# Changes to a minibinder against ribosome hibernation promoting factor

The target is ribosome hibernation promoting factor from Aeoliella.

Target sequence: MQVRVSTRHGHLSEASKEKITKKVEKLRRLFDRLNDIQVVVDLKDEHNPIVEVQASAEKAKDFVASEKSTEMMAALDLVLDKLEKQLRRYKEKVVERHRDRDREGRQAESEYTADEEE

Starting binder sequence: SNEEEINARVIAFLEALKERVEEEFDIYMEMVENGELTEDEIYEINNEGQPFIMALLEAASSDEQRDILWSIYDVLMKEAKALLDRLDELEEEQ

A model of the two together, with the target as the first chain:
Amino acid sequence: MQVRVSTRHGHLSEASKEKITKKVEKLRRLFDRLNDIQVVVDLKDEHNPIVEVQASAEKAKDFVASEKSTEMMAALDLVLDKLEKQLRRYKEKVVERHRDRDREGRQAESEYTADEEE
Amino acid sequence: SNEEEINARVIAFLEALKERVEEEFDIYMEMVENGELTEDEIYEINNEGQPFIMALLEAASSDEQRDILWSIYDVLMKEAKALLDRLDELEEEQ
Repeated sequence: MQVRVSTRHGHLSEASKEKITKKVEKLRRLFDRLNDIQVVVDLKDEHNPIVEVQASAEKAKDFVASEKSTEMMAALDLVLDKLEKQLRRYKEKVVERHRDRDREGRQAESEYTADEEE
Repeated sequence: SNEEEINARVIAFLEALKERVEEEFDIYMEMVENGELTEDEIYEINNEGQPFIMALLEAASSDEQRDILWSIYDVLMKEAKALLDRLDELEEEQ
């Protein structure tokens, strides 16, 4: 499990990479089941950096978000907010799917039990 | 109905739980200000709280219960981030 930071155009100092890594690592530690997070900073327009993040989770699809801002760390904050919303929505779907399976099981079990009580 | 009465009692419990989570945040923030709560402890609190809320979500019997539980989940995440951010600020002030 790791956070990796790279650039597509231009250069990031090691201090900038570490700052990005620390912020992304907090997200990774707050969300269970995240395995790897890759961050790509595109500095083709140095005044409008683009931050792209891809997060992979065990037994789940990858989550991707991208944002642009006049400040790289602001773009990072925006993209992390997008990822949190995607992860939250994924958790909602998992819970809903489990409920649907449990509801179907309970309905079948209840129908079977009612027949036996007759 | 019995089902509606049980649902209302569960909702009242969940709303009280949410208030408690929100009130405990003030205590945790004071501990952060006083150097009494570490980064690892903040992650431990969140990592214990999340599975508990997820288990309650799996057991919830109405959309109303689930809505409150998701709002508690959101509060837990927001609180953990705020505590971690405050720790970083305090480190920089030294």

Every structure and every effect on binding described here is a computational prediction about the interface, with no measurement behind it.

1. Once S61T is introduced, the binder is predicted to hold the target about as before. Ser61 sits in a binder loop and makes no lasting contact with the target, and threonine's extra methyl group finds none either. The starting design remains the reference.

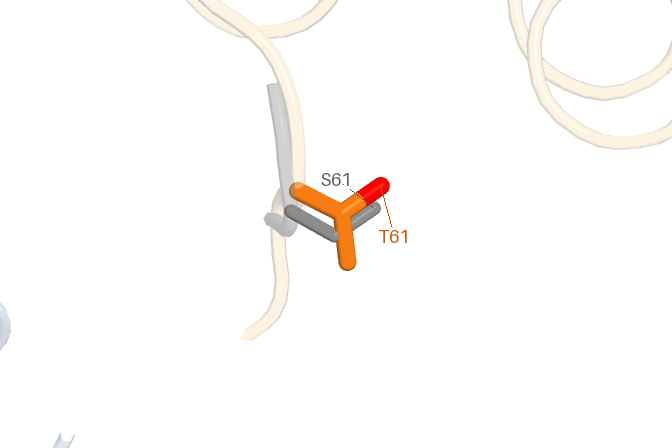
S61T is shown with the old side chain in gray and the new in orange; target residues, blue in close-ups, are too distant to be drawn here. Dashes in these pictures mark polar contacts in a single prediction; the text goes by what most predictions agree on, which may be fewer bonds.

2. Under L57F and L84M, predicted binding is far worse. On binder helix 2, Leu57 only grazes target Val95, whereas phenylalanine rests against it. On helix 3, methionine keeps Leu84's contacts with target Lys26 and Leu30. Binder Asp63 gains a salt bridge to target Arg99, but binder Glu58 loses its packing against target His98. The bulkier ring may disturb its neighbour, though the loss cannot be assigned to either change. Neither is kept.

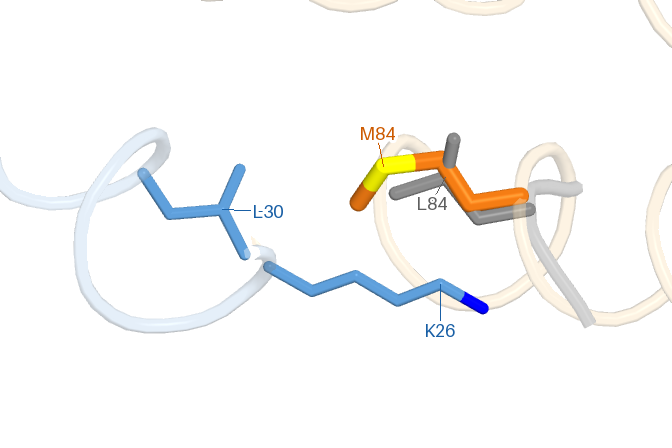
L84M is shown with target Lys26 and Leu30.

3. The computed binding call for D74E with D88E is a loss. Both helix 3 positions retain their salt bridges, 74 to target Arg88 and 88 to target Lys26, so the contacts do not explain the result. Glutamate's extra length and flexibility may carry a cost at one site or both. The reference stands.

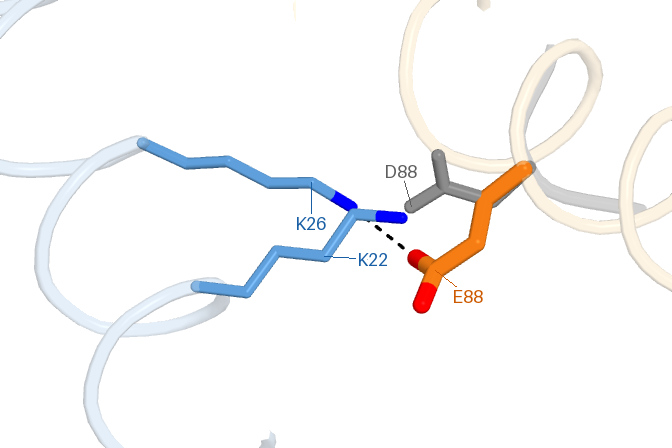
D88E is shown with target Lys22 and Lys26.

4. In the Y43E and D85Y mutant, predicted binding is preserved. Tyr43, on binder helix 2, lies against target Arg29 and Leu30; glutamate gives up Leu30 but stays against Arg29 and forms a salt bridge with it. On helix 3, position 85 trades a glancing contact with target Lys26 for one with Leu27. Binder Glu39, Met77 and Ala80 gain packing against target Lys26, Glu84 and Leu30, respectively. Gains and losses may cancel, and the pair is not carried forward.

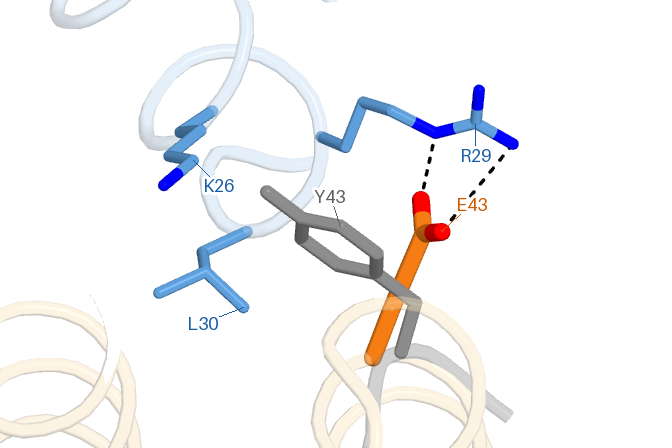
Y43E is shown with target Lys26, Arg29 and Leu30.

5. With W70N in place, the binder is predicted to fall far short of the reference. Trp70, on helix 3, spreads its ring across target Arg88, Lys91 and Glu92, whose side chains offer hydrocarbon surface beneath their charged tips. The variant cannot be placed reliably on the target. Small, polar asparagine probably cannot replace that broad packing, and tryptophan stays.

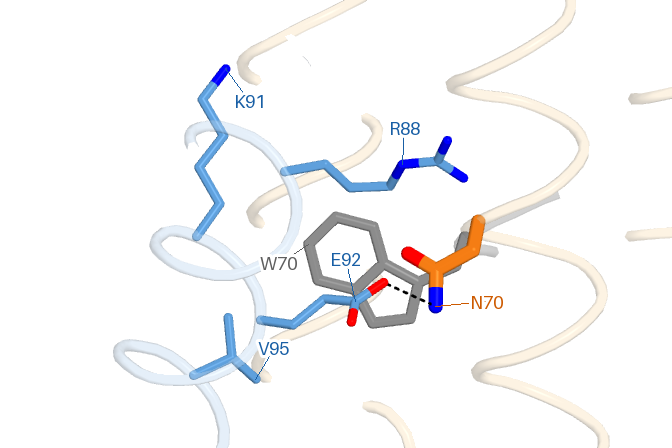
W70N is shown with target Arg88, Lys91, Glu92 and Val95.

6. For this binder, K81Y is predicted to help binding. Lys81, on helix 3, touches target Leu30 and forms a salt bridge with target Glu84. Tyrosine lies against target Lys26, Leu30 and Glu84 and hydrogen-bonds to Glu84, while binder Ala80 also settles against Leu30. The ring seems to suit this mixed patch by covering more surface while still giving the acid a polar partner. This variant becomes the reference.

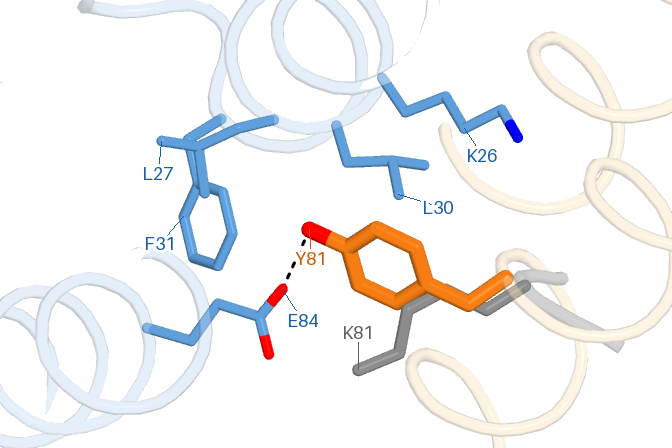
K81Y is shown with target Lys26, Leu27, Leu30, Phe31 and Glu84.

7. Once L57R and E58D are introduced on helix 2, the binder is predicted to hold the target far more loosely. In the reference, Leu57 has a backbone hydrogen bond with target Arg99. Arginine forms salt bridges to target Glu92 and Glu96 but brings its positive charge close to Arg99. Binder Glu58 packs and hydrogen-bonds with target His98, whereas the shorter aspartate only brushes Val95. Repulsion, lost reach or both may outweigh the new bridges. Both changes are dropped.

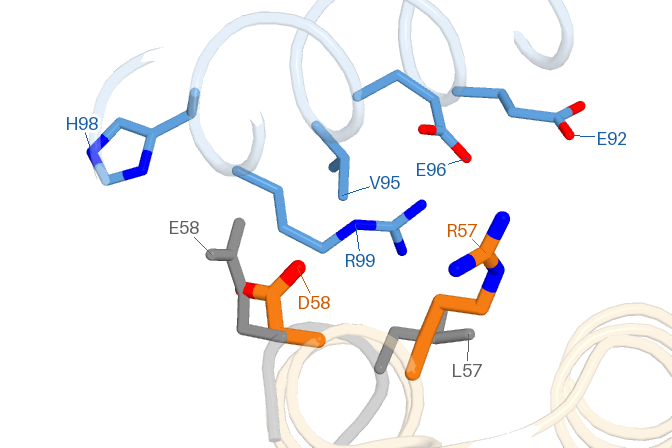
L57R and E58D are shown with target Glu92, Val95, Glu96, His98 and Arg99.

8. Under E39A, modelled binding is essentially unaffected. Neither Glu39 nor its replacement on binder helix 2 keeps a steady hold on the target, which suggests that this charge contributes little in the reference. The change is not retained.

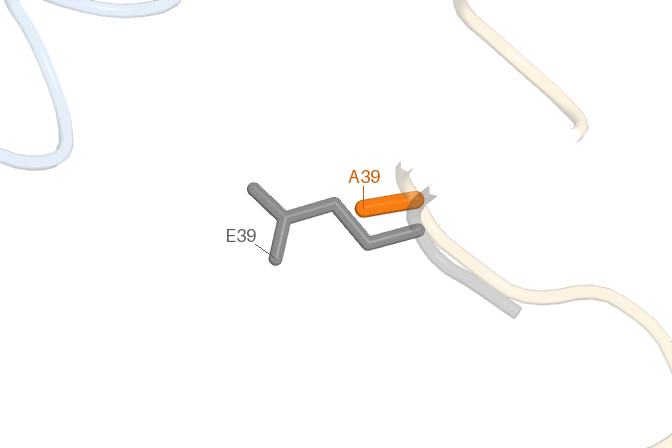
E39A is shown, with no target residue near enough to draw.

9. The computed binding call for L84E is a large loss. Binder Leu84, on helix 3, rests against target Lys26, and the variant has no dependable bound arrangement. Although glutamate could in principle pair with lysine, it probably brings charge into a spot better served by nonpolar packing. Leucine stays.

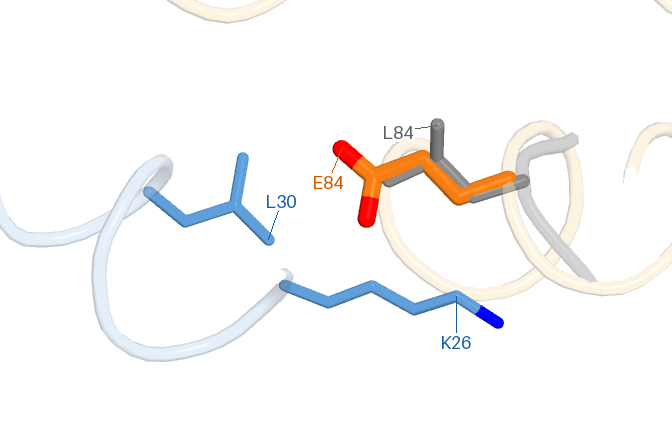
L84E, laid onto the earlier design's pose, is shown with target Lys26 and Leu30.

10. In the P51R and E58M mutant, predicted binding is enhanced. Both sites are on binder helix 2, and position 51 has no lasting target contact as either proline or arginine. Met58 gives up glutamate's hydrogen bond to target His98 but lies across Val94, Val95 and His98, and binder Trp70 gains contact with Val95. A flexible nonpolar chain covering the two valines is the likelier explanation, though neither change is tested alone. Both join K81Y in the reference.

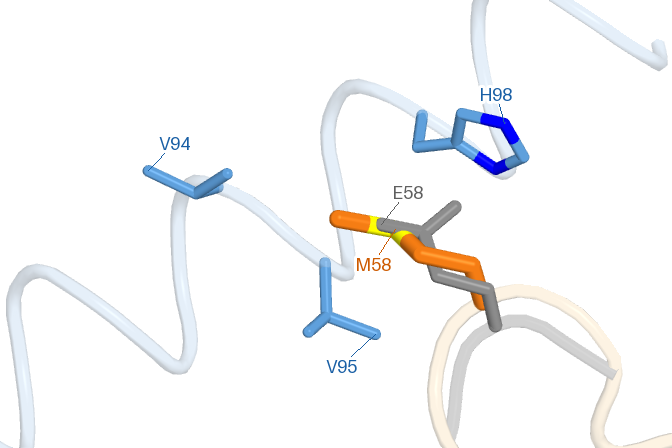
E58M is shown with target Val94, Val95 and His98.

11. With E24Q and A80G in place, the binder is predicted to match the reference. Position 24, on helix 1, has no steady target contact in either form. On helix 3, both alanine and glycine at 80 merely skim target Leu30, and binder Leu84 picks up contact with that residue. Neither changed side chain appears to carry much of the interface, and the reference is unchanged.

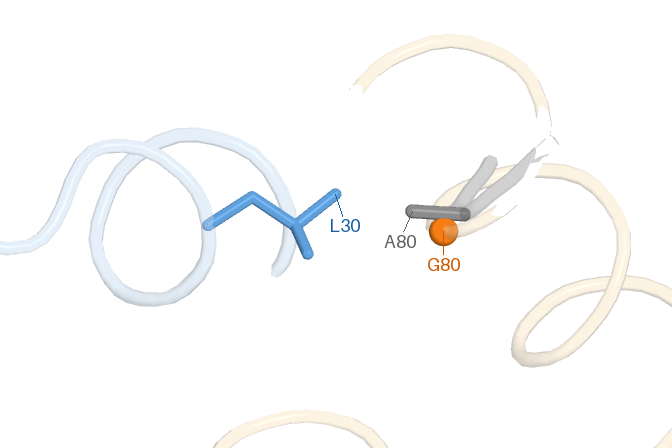
A80G is shown with target Leu30.

12. For this binder, E79Q with D88E is predicted to be binding-neutral. On helix 3, neither glutamate nor glutamine at 79 engages the target steadily, and position 88 keeps its salt bridge to target Lys26. Retaining the negative charge there may be enough. Neither change is carried forward.

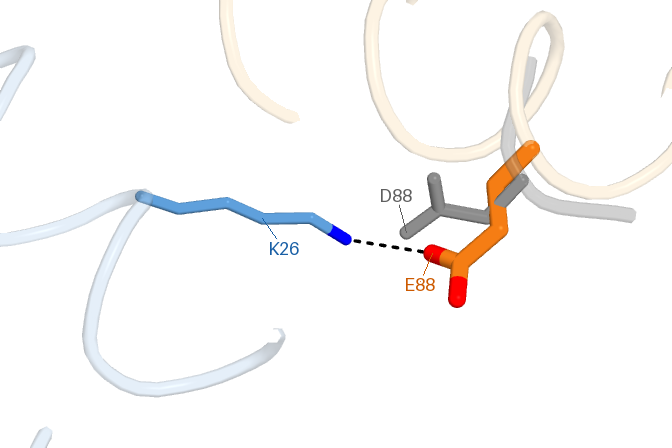
D88E is shown with target Lys26.

13. Once D88E is introduced alone, the binder is expected to bind as before. Asp88 pairs with target Lys26; the longer glutamate keeps that bridge and adds packing and a bridge with target Lys22. Elsewhere, binder Arg66 loses its packing against target Arg99. This tolerance points toward D74E as the trouble in round 3, although the reference has changed since then. Asp88 stays.

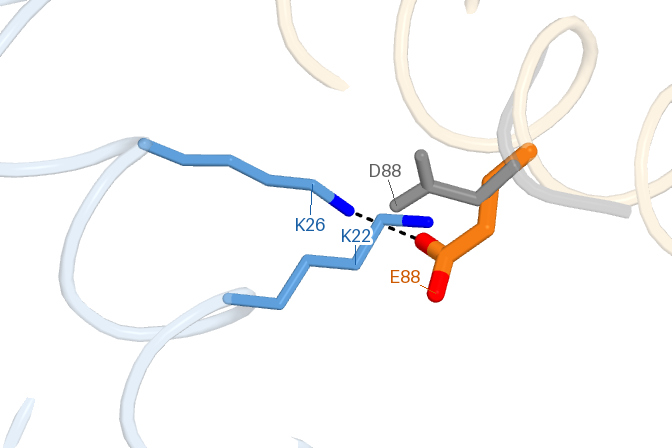
D88E is shown with target Lys22 and Lys26.

14. Under Y43F and M77Y, predicted binding is worse. On helix 2, phenylalanine preserves Tyr43's contacts with target Lys26, Arg29 and Leu30. On helix 3, tyrosine keeps Met77's contacts with target Leu30 and Phe31 and adds packing and a hydrogen bond with target Glu84, but binder Tyr81 stops packing against that glutamate. The two tyrosines may compete for space, though the missing hydroxyl at 43 could also matter. The pair is set aside.

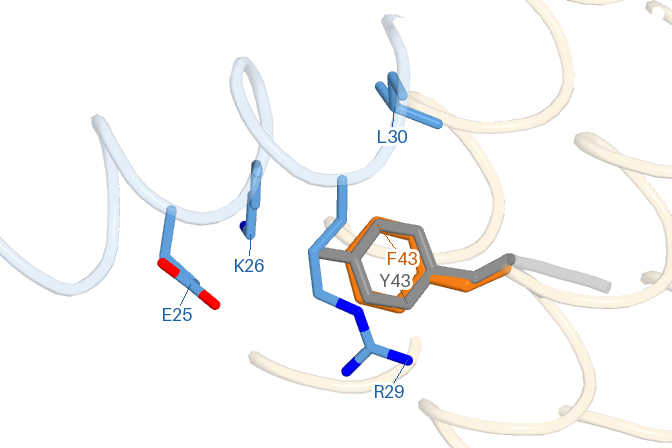
Y43F is shown with target Glu25, Lys26, Arg29 and Leu30.

15. The computed binding call for Y43R with D85S is a large loss. Where Tyr43 spans target Lys26, Arg29 and Leu30, arginine touches only Arg29, and serine reduces Asp85's salt bridge with Lys26 to a hydrogen bond. Target Arg29 switches its salt bridge from binder Asp40 to Glu39, binder Leu84 shifts from Lys26 to Leu30, and binder Tyr81 loses its hydrogen bond to target Glu84. Both changes make the binder more positive opposite a basic patch, which plausibly compounds the loss of the ring. Neither is kept.

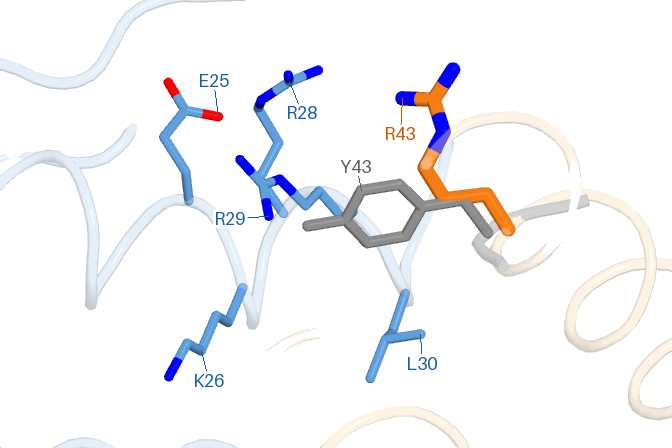
Y43R is shown with target Glu25, Lys26, Arg28, Arg29 and Leu30.

16. In the Y73G and L84F mutant, predicted binding is greatly diminished. On helix 3 of the reference, Tyr73 lies against target Arg88 and Lys91 and hydrogen-bonds to Lys91, while Leu84 meets target Lys26. The variant's placement is too uncertain to read new contacts. Glycine removes the ring and may loosen the helix, and phenylalanine may crowd position 84; their shares cannot be separated. The reference stands.

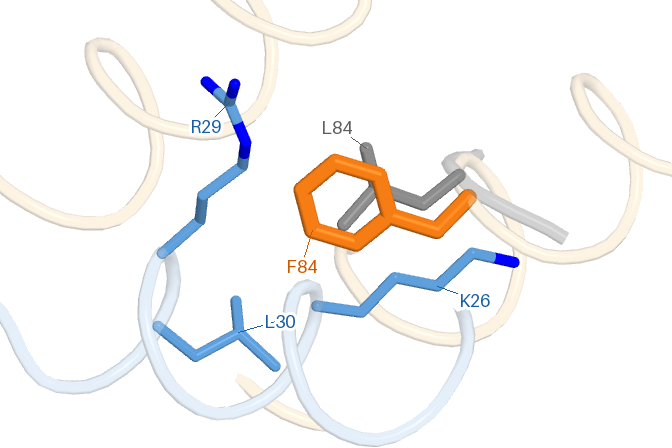
L84F is shown with target Lys26, Arg29 and Leu30.

The best design overall comes from round 10 and carries P51R, E58M and K81Y. It is predicted to bind far better than the starting design, and its interface is modelled with confidence.

Final binder sequence: SNEEEINARVIAFLEALKERVEEEFDIYMEMVENGELTEDEIYEINNEGQRFIMALLMAASSDEQRDILWSIYDVLMKEAYALLDRLDELEEEQ

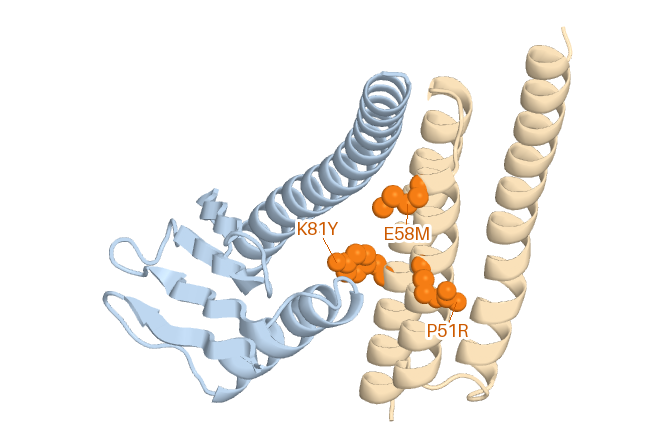
The final complex is shown with the target in pale blue, the binder in pale orange and the side chains that differ from the start as orange spheres.

The predictions favor a binder that lays aromatic and nonpolar side chains from helices 2 and 3 across two stretches of the target. Around target Lys26, Arg29, Leu30 and Phe31, these are binder Tyr43, Met77, Leu84 and Tyr81, the last also hydrogen-bonding to target Glu84. Acids border this patch, with binder Asp40 pairing with Arg29, and Asp85 and Asp88 with Lys26; either acid serves at 88. Binder Asn46, Gln50 and Met54 add contacts with target Leu30 or Lys91, but are untested.

Along target Arg88 to His98, the predictions favor large rings at binder 70 and probably 73, aspartate at 74 facing Arg88, leucine at 57 against Val95, and a long nonpolar chain at 58 over Val94, Val95 and His98. They most clearly disfavor asparagine in place of binder Trp70 and glutamate in place of binder Leu84. Paired changes also counsel caution with arginine at binder 43, phenylalanine or arginine at 57, aspartate at 58, glycine at 73, tyrosine at 77, and methionine or phenylalanine at 84. Charged as this target is, extra salt bridges alone bring no predicted gain in these rounds, while both improvements come with broader packing.